Client: The target is the Mth938 domain-containing protein from Didymodactylos carnosus.

Target sequence: MDENADVRKKSPKINSISWGHMDVDGIGKGKDFKLYPGGASEWDWNVSNTKHTPGIQLMDVEELIRHESEYIVLSKGMKNQLEISKEVREHLENVKGSSSIKEYYIKTTEEAVEIYNKLANGNKRVGALIHSTC

Starting antibody Fv: VH: QVQLVQSGAEVRKPGASVKVSCKASGDTSTSYLISWVRQAPGQGLEWMGGISMRSGKENYAQAFQGRVTITANESTSTAYMELSSLRSEDTAIYYCARQTLLFLHLLYWGAGTLVTVSS VL: DIQMTQSPSTLSASIGDRVTITCRASEGLYSVLAWYQQKPGKAPKLLIYKASSLESGAPSRFSGSGSGTDFTLTISSLQPDDFATYYCQQAFRLPLTFGGGTKLEIK

Predicted complex (target, then binder):
Amino acid sequence: MDENADVRKKSPKINSISWGHMDVDGIGKGKDFKLYPGGASEWDWNVSNTKHTPGIQLMDVEELIRHESEYIVLSKGMKNQLEISKEVREHLENVKGSSSIKEYYIKTTEEAVEIYNKLANGNKRVGALIHSTC
Amino acid sequence: QVQLVQSGAEVRKPGASVKVSCKASGDTSTSYLISWVRQAPGQGLEWMGGISMRSGKENYAQAFQGRVTITANESTSTAYMELSSLRSEDTAIYYCARQTLLFLHLLYWGAGTLVTVSS
Amino acid sequence: DIQMTQSPSTLSASIGDRVTITCRASEGLYSVLAWYQQKPGKAPKLLIYKASSLESGAPSRFSGSGSGTDFTLTISSLQPDDFATYYCQQAFRLPLTFGGGTKLEIK
């Protein structure tokens, strides 16, 4: 057993997801979330100047890493309209396996929530960017 | 505040080996990498390799492949760098530095360990 | 490996001058580049990350710019504490590589 895991913060469960609505256990309700070991916060696209194209920016992912996420889950939205910028794709691929980041996933929002919850329930240090609309 | 404390200066003869330690303190996270960077007198910075403290996964610069061994003890938050078959050109200050995961820049640096190789 | 070419290798300047140091990468980094300051006998100290983000505690007279392959570090008004050697470093992928350094000397 990893004795150090007993003191580490856990990634919160997503209780429910539907169009424009997400309930994060112990945190609250919202449309877009950054989730990570120890908590979650509302994902404000204006902070990073994120748009559907070119998509998720490195700044969006940075908070997940600062909270020690080892698994990264990126959602493409409920209608697959949110892209992942080329910079993010290339950088995550460059660091996967040669850093503490073990794996990343780029999925539709429904699939992203499923993978996120599976990893969180398995006590993995998982972070996610979840977008509940298009 | 994270601090990296390195072992003291070393003197070695050509052909010997040296092992330098780097102990991290100031937070309990093990989700980081320790890099080793050397600087010969009057010269620039040269990355030698690094290790993920949690996974133990090593990476080496090609120039040092086969001569450098980097190890870690996660429970003591200590990384080690061992350089073998020493030559006078290996005389340098050896730094450890903690890198972040996403951008791989080196935020926290040790004070350096002088290794002198002389006959 | 990503080669980093830094210029000039030595720069003489006076207190109050505006100083610009350049760094060129052999491949595109997007914005994933860092700048370090090193004084004699001391470890390097991070000044700038992500090409333009000032590290906490670094003086506001330091700024970074650029993306892709061409980057600059600027000191808006040189102070006595700024005479040091500066290194750029690509932080995009392993192996990590540094520029050759720029020694900033008092004129």

Consultant: All structures and outcomes here are computed, and none is backed by experiment.

Client: Numbering sequentially along the heavy (H:) and light (L:) chains, with target residues unprefixed, what does H:S52Y/L:K50S do?

Consultant: It is predicted to be deleterious. Neither the start nor this variant has a reliable pose, so contacts cannot explain these CDR-H2 and CDR-L2 swaps. The start remains the template, the best design so far.

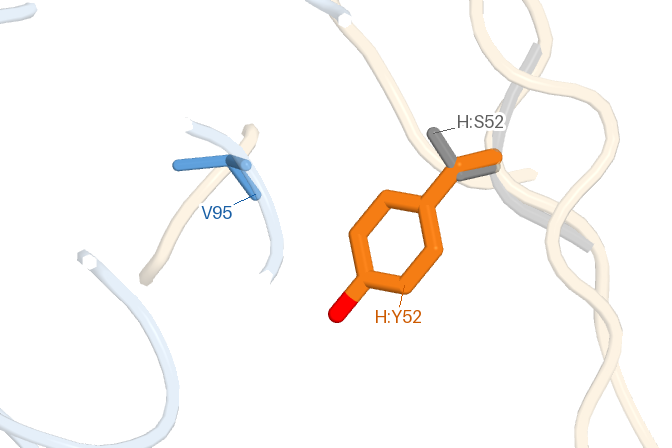
H:S52Y near V95, old binder overlaid on the new pose, with the old side chain gray, the new orange and target residues blue. Here and below, any dashes link polar atoms that lie close in one sampled model; the text goes by what most predictions agree on, which may be fewer bonds.

Client: What about H:L102I/L:Y49K?

Consultant: Predicted affinity is lower. One swap moves a branch in a CDR-H3 side chain and the other charges a framework position, but the docking stays too uncertain to blame either.

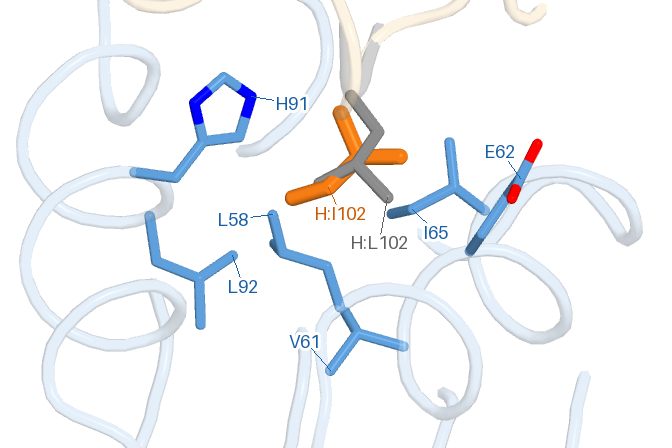
H:L102I with L58, V61, E62, I65, H91 and L92.

Client: And H:L101V/L:S31D?

Consultant: This pair is also predicted to be deleterious. It shortens a CDR-H3 side chain and adds an acid to CDR-L1, with no dependable pose to interpret.

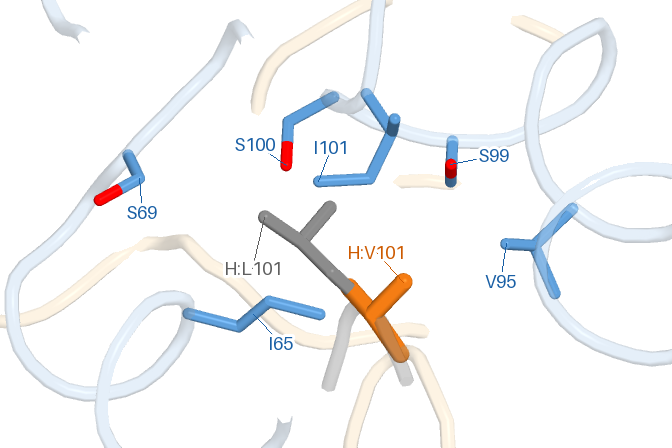
H:L101V with I65, V95, S99, S100 and I101.

Client: How does H:R54A/L:F92T fare?

Consultant: Its predicted affinity is lower. CDR-H2 loses a positive charge and CDR-L3 an aromatic ring, and placement remains unresolved.

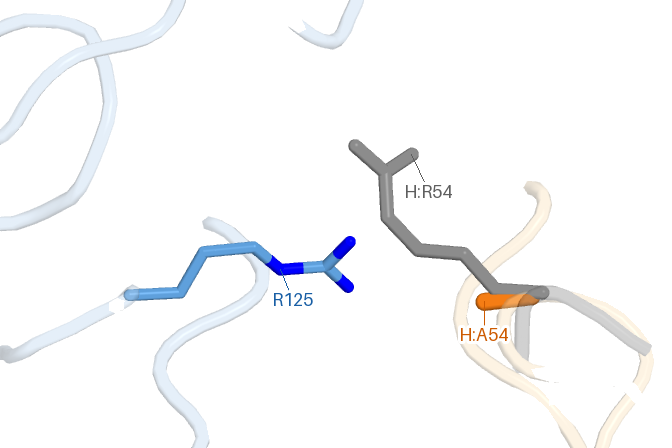
H:R54A near R125, old binder overlaid on the new pose.

Client: What does H:S31A do?

Consultant: It is predicted to be neutral. Removing this CDR-H1 hydroxyl does not settle the pose, and the template keeps serine.

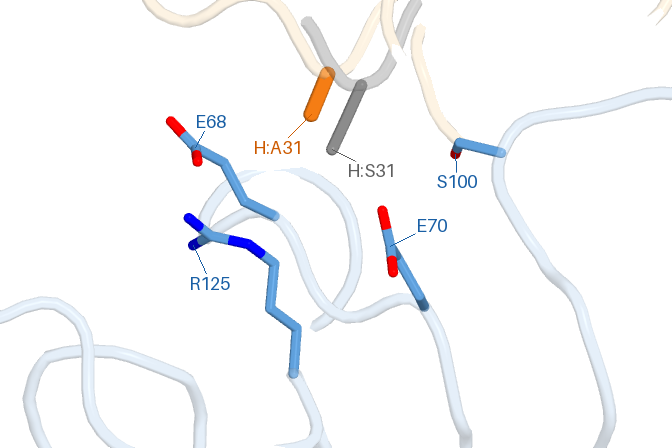
H:S31A with E68, E70, S100 and R125.

Client: And L:R93Y?

Consultant: Predicted affinity is lower with a ring replacing this CDR-L3 charge. No trustworthy contacts say why, and the start is still the template.

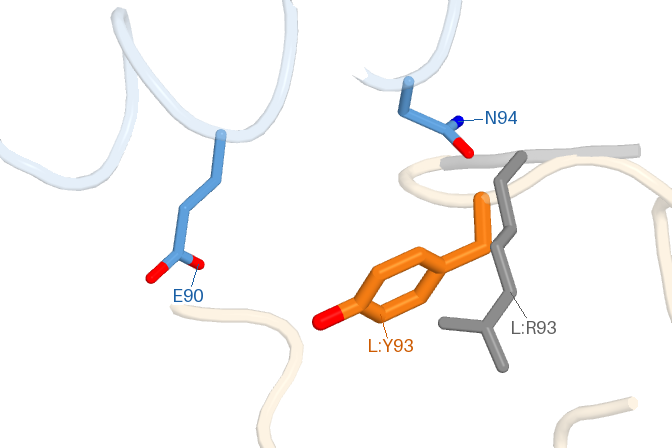
L:R93Y with E90 and N94.

Client: What happens with H:F103L?

Consultant: The swap is predicted to be beneficial and enters the template. A credible pose appears, with this CDR-H3 leucine grazing L58, E62 and H91 on the target's helices. Since it touches so lightly, the gain may come from removing a ring that is hard to accommodate.

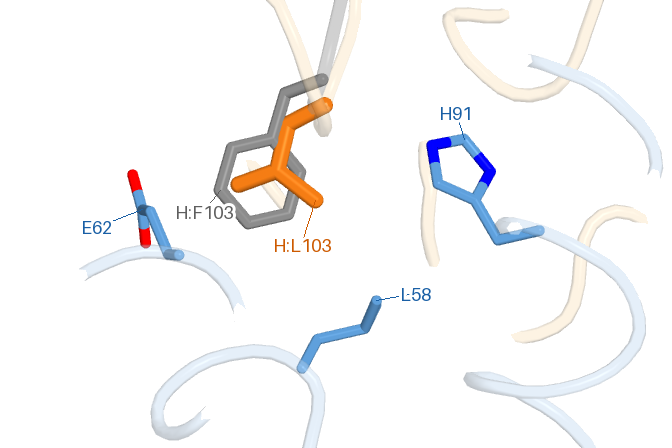
H:F103L with L58, E62 and H91.

Client: What about H:T100Q?

Consultant: It is predicted to be neutral, so threonine stays. Threonine has no consistent target contact, while the longer glutamine just reaches E62. Meanwhile H:L101 loses its packing against S100.

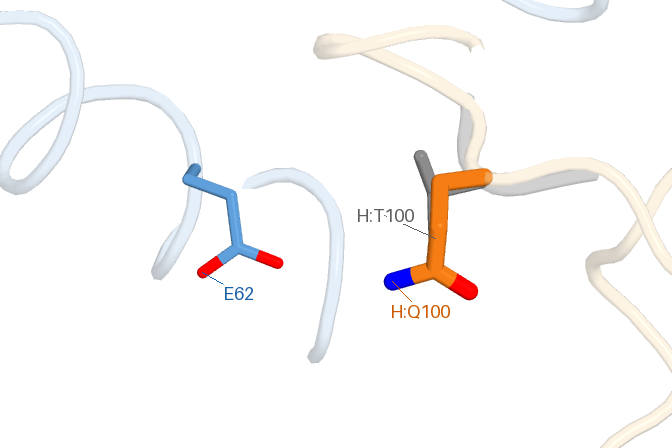
H:T100Q with E62.

Client: How does the step L:Y30K/L:F92N go?

Consultant: Predicted affinity is much lower, and it is discarded. In the template, L:Y30 lies against K86, E87 and E90 and hydrogen-bonds to E90. L:F92 rests on E90 and H91, with a backbone hydrogen bond to H91. Without both rings the pose becomes unreliable, suggesting that this helix favors broad aromatic surfaces, though the swaps cannot be separated.

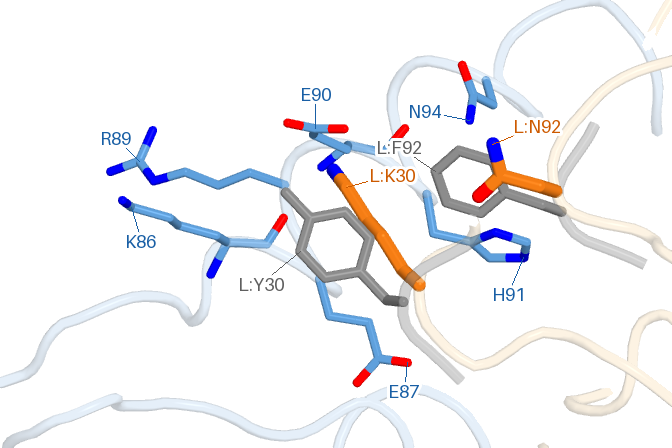
L:Y30K/L:F92N overlaid on the earlier pose, with K86, E87, E90, H91 and N94.

Client: And L:V32L/L:F92Y?

Consultant: The pair is predicted to be beneficial, and both join the template. In CDR-L1, valine only brushes L58, E87 and H91, whereas the longer leucine packs against L58 and H91. Tyrosine trades phenylalanine's packing for a hydrogen bond to E90, keeps the backbone bond to H91 and adds one to N94. Either swap could outweigh the loss of S100 contacts from H:S52 and H:L101.

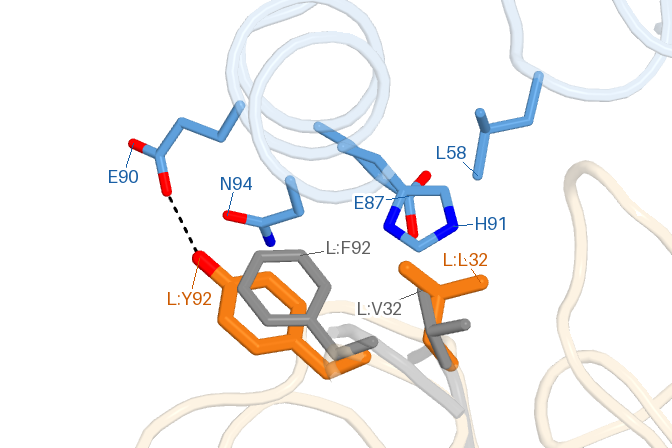
L:V32L/L:F92Y with L58, E87, E90, H91 and N94.

Client: What does H:L101Y/L:L32T do?

Consultant: It is predicted to be strongly deleterious and is dropped. Tyrosine keeps leucine's contact with I65, adds S99 and S100, and hydrogen-bonds to S100. H:N59 also gains S98. But threonine only skims L58, E87 and H91, and H:R54 loses R125. Weaker packing at L:32 is a plausible cause, although tyrosine may contribute despite its extra contacts.

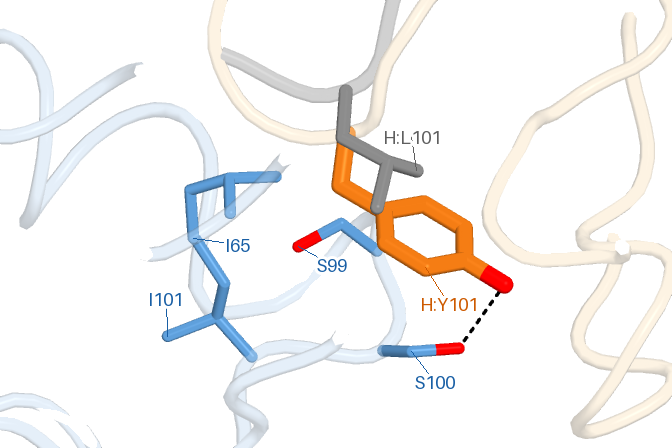
H:L101Y with I65, S99, S100 and I101.

Client: What about L:Y92H?

Consultant: Predicted affinity is about the same, and tyrosine stays. Histidine keeps the backbone bonds to H91 and N94 and exchanges the E90 hydrogen bond for one to N94, while H:R54 loses R125. Either polar ring seems acceptable.

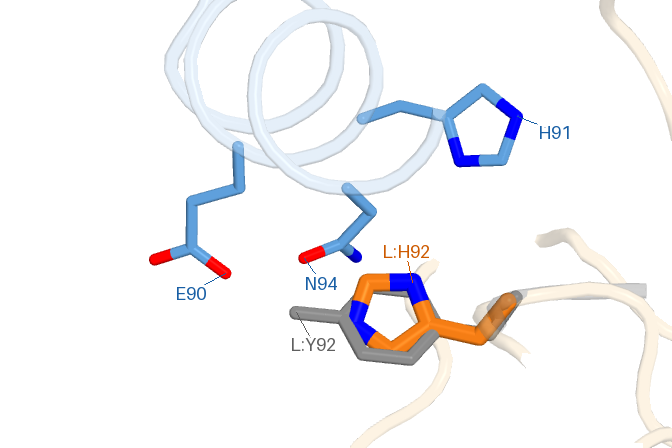
L:Y92H with E90, H91 and N94.

Client: And H:L102F?

Consultant: Predicted affinity is much higher, making this the new template. Leucine already sits among L58, V61, E62, I65 and H91, with a backbone bond to H91. Phenylalanine keeps all that and reaches L92 and V95, probably filling a largely hydrophobic pocket between the helices more completely. H:L103 also gains M59, and L:K50 gains L58.

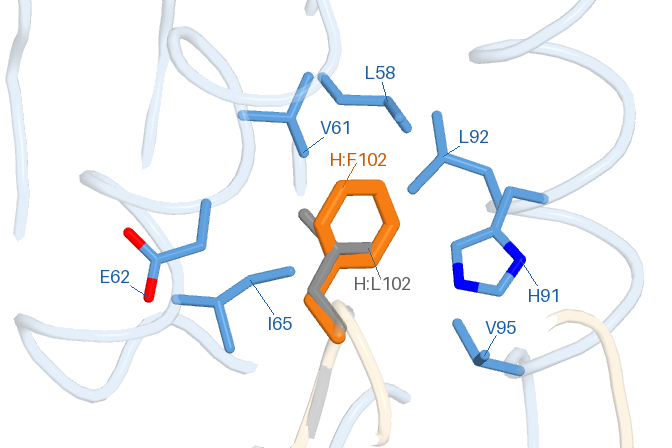
H:L102F with L58, V61, E62, I65, H91, L92 and V95.

Client: How does H:L103F/L:L32D fare?

Consultant: It is predicted to be strongly deleterious, so both leucines stay. H:L103 packs against L58, M59 and E62, and L:L32 against L58 and H91, but the variant has no dependable pose. The ring previously disfavored at H:103 returns, and aspartate puts a charge where leucine covers hydrophobic L58. Either could be responsible.

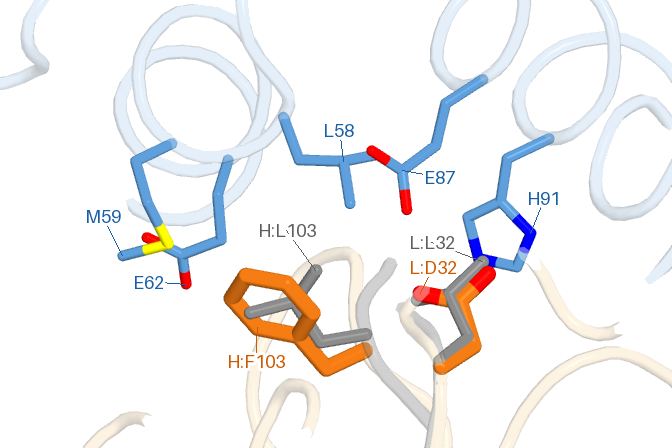
H:L103F/L:L32D overlaid on the earlier pose, with L58, M59, E62, E87 and H91.

Client: What happens with H:L101I?

Consultant: This is predicted to be neutral, and leucine is retained. Isoleucine keeps I65 and adds the target's I101, while H:S55 picks up S100. The position seems to tolerate either shape.

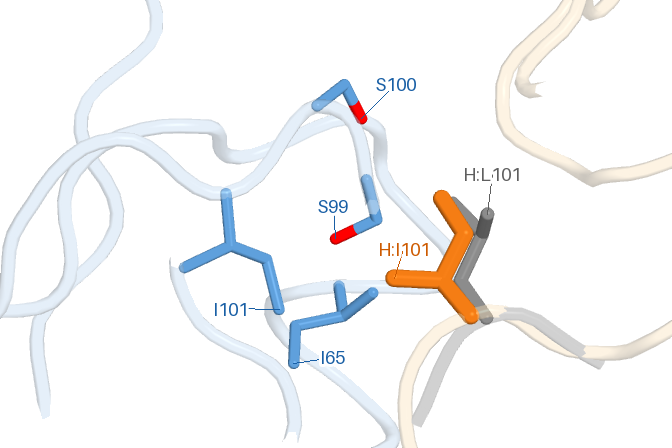
H:L101I with I65, S99, S100 and I101.

Client: And H:T100Q/H:L104R?

Consultant: Predicted affinity is higher, and both are carried forward. Unlike threonine, glutamine hydrogen-bonds to E62. Leucine at H:104 packs against H91 and V95; arginine keeps V95 and uses its long polar reach to hydrogen-bond with S98 and the N94 backbone. H:S55 gains S100 and H:L101 gains S99 and I101, while L:Y92 loses its backbone bond to H91. Glutamine alone is neutral in an earlier template, which hints at arginine or cooperation without proving either.

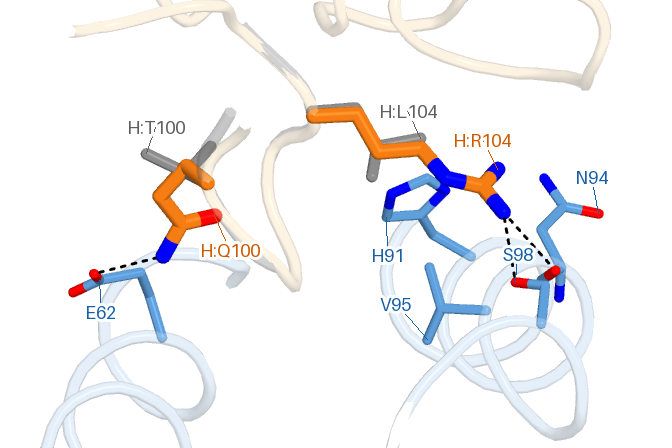
H:T100Q/H:L104R with E62, H91, N94, V95 and S98.

Client: What does H:F102L do here?

Consultant: Predicted affinity is much lower, so phenylalanine stays. Leucine adds a backbone bond to E62 but no longer packs against H91 or L92. H:Q100 and H:L103 also lose E62, and H:R104 loses V95. The ring appears both to fill the pocket and to position its neighbors.

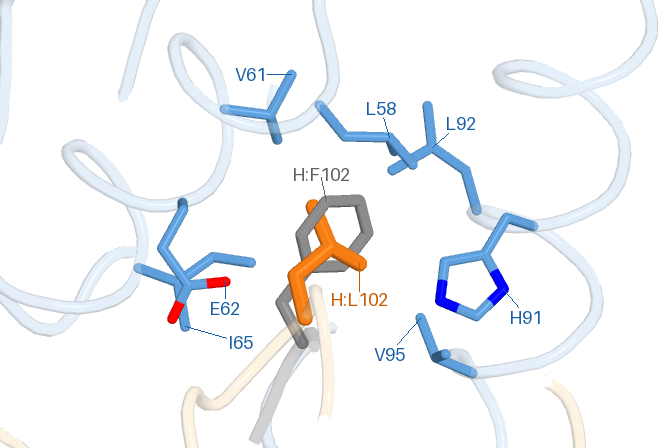
H:F102L with L58, V61, E62, I65, H91, L92 and V95.

Client: Which design is best overall?

Consultant: The template carrying H:T100Q/H:L102F/H:F103L/H:L104R/L:V32L/L:F92Y. It has a confidently modelled interface and much higher predicted affinity than the start.

Its sequence: VH: QVQLVQSGAEVRKPGASVKVSCKASGDTSTSYLISWVRQAPGQGLEWMGGISMRSGKENYAQAFQGRVTITANESTSTAYMELSSLRSEDTAIYYCARQQLFLRHLLYWGAGTLVTVSS VL: DIQMTQSPSTLSASIGDRVTITCRASEGLYSLLAWYQQKPGKAPKLLIYKASSLESGAPSRFSGSGSGTDFTLTISSLQPDDFATYYCQQAYRLPLTFGGGTKLEIK

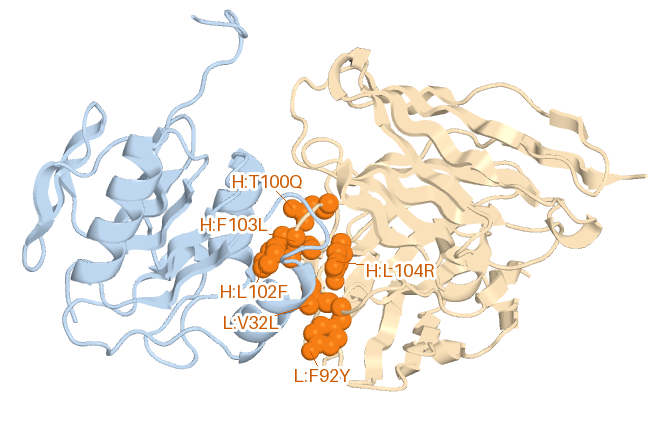
The whole final complex, target pale blue and binder pale orange, with side chains that differ from the start as orange spheres.

Client: What does this target want from a binder?

Consultant: Above all, the predictions favor phenylalanine at H:102, in the pocket lined by L58, V61, I65, H91, L92 and V95. Beside it they favor aliphatic side chains: leucines at H:103 and L:32 covering L58, and leucine or isoleucine at H:101 against I65.

Around that core, they favor tyrosine at L:30 and tyrosine or histidine at L:92 along the E87 to N94 stretch of helix. H:Q100 and H:R104, supported only as a pair, supply hydrogen bonds to E62, N94 and S98. H:R54 forms modelled salt bridges with E68 and E70, though it lies near the like-charged R125.

The predictions argue against shrinking H:102 to leucine or putting phenylalanine at H:103. On the weaker evidence of paired swaps, they also disfavor small polar or acidic residues at L:32 and removing both rings at L:30 and L:92.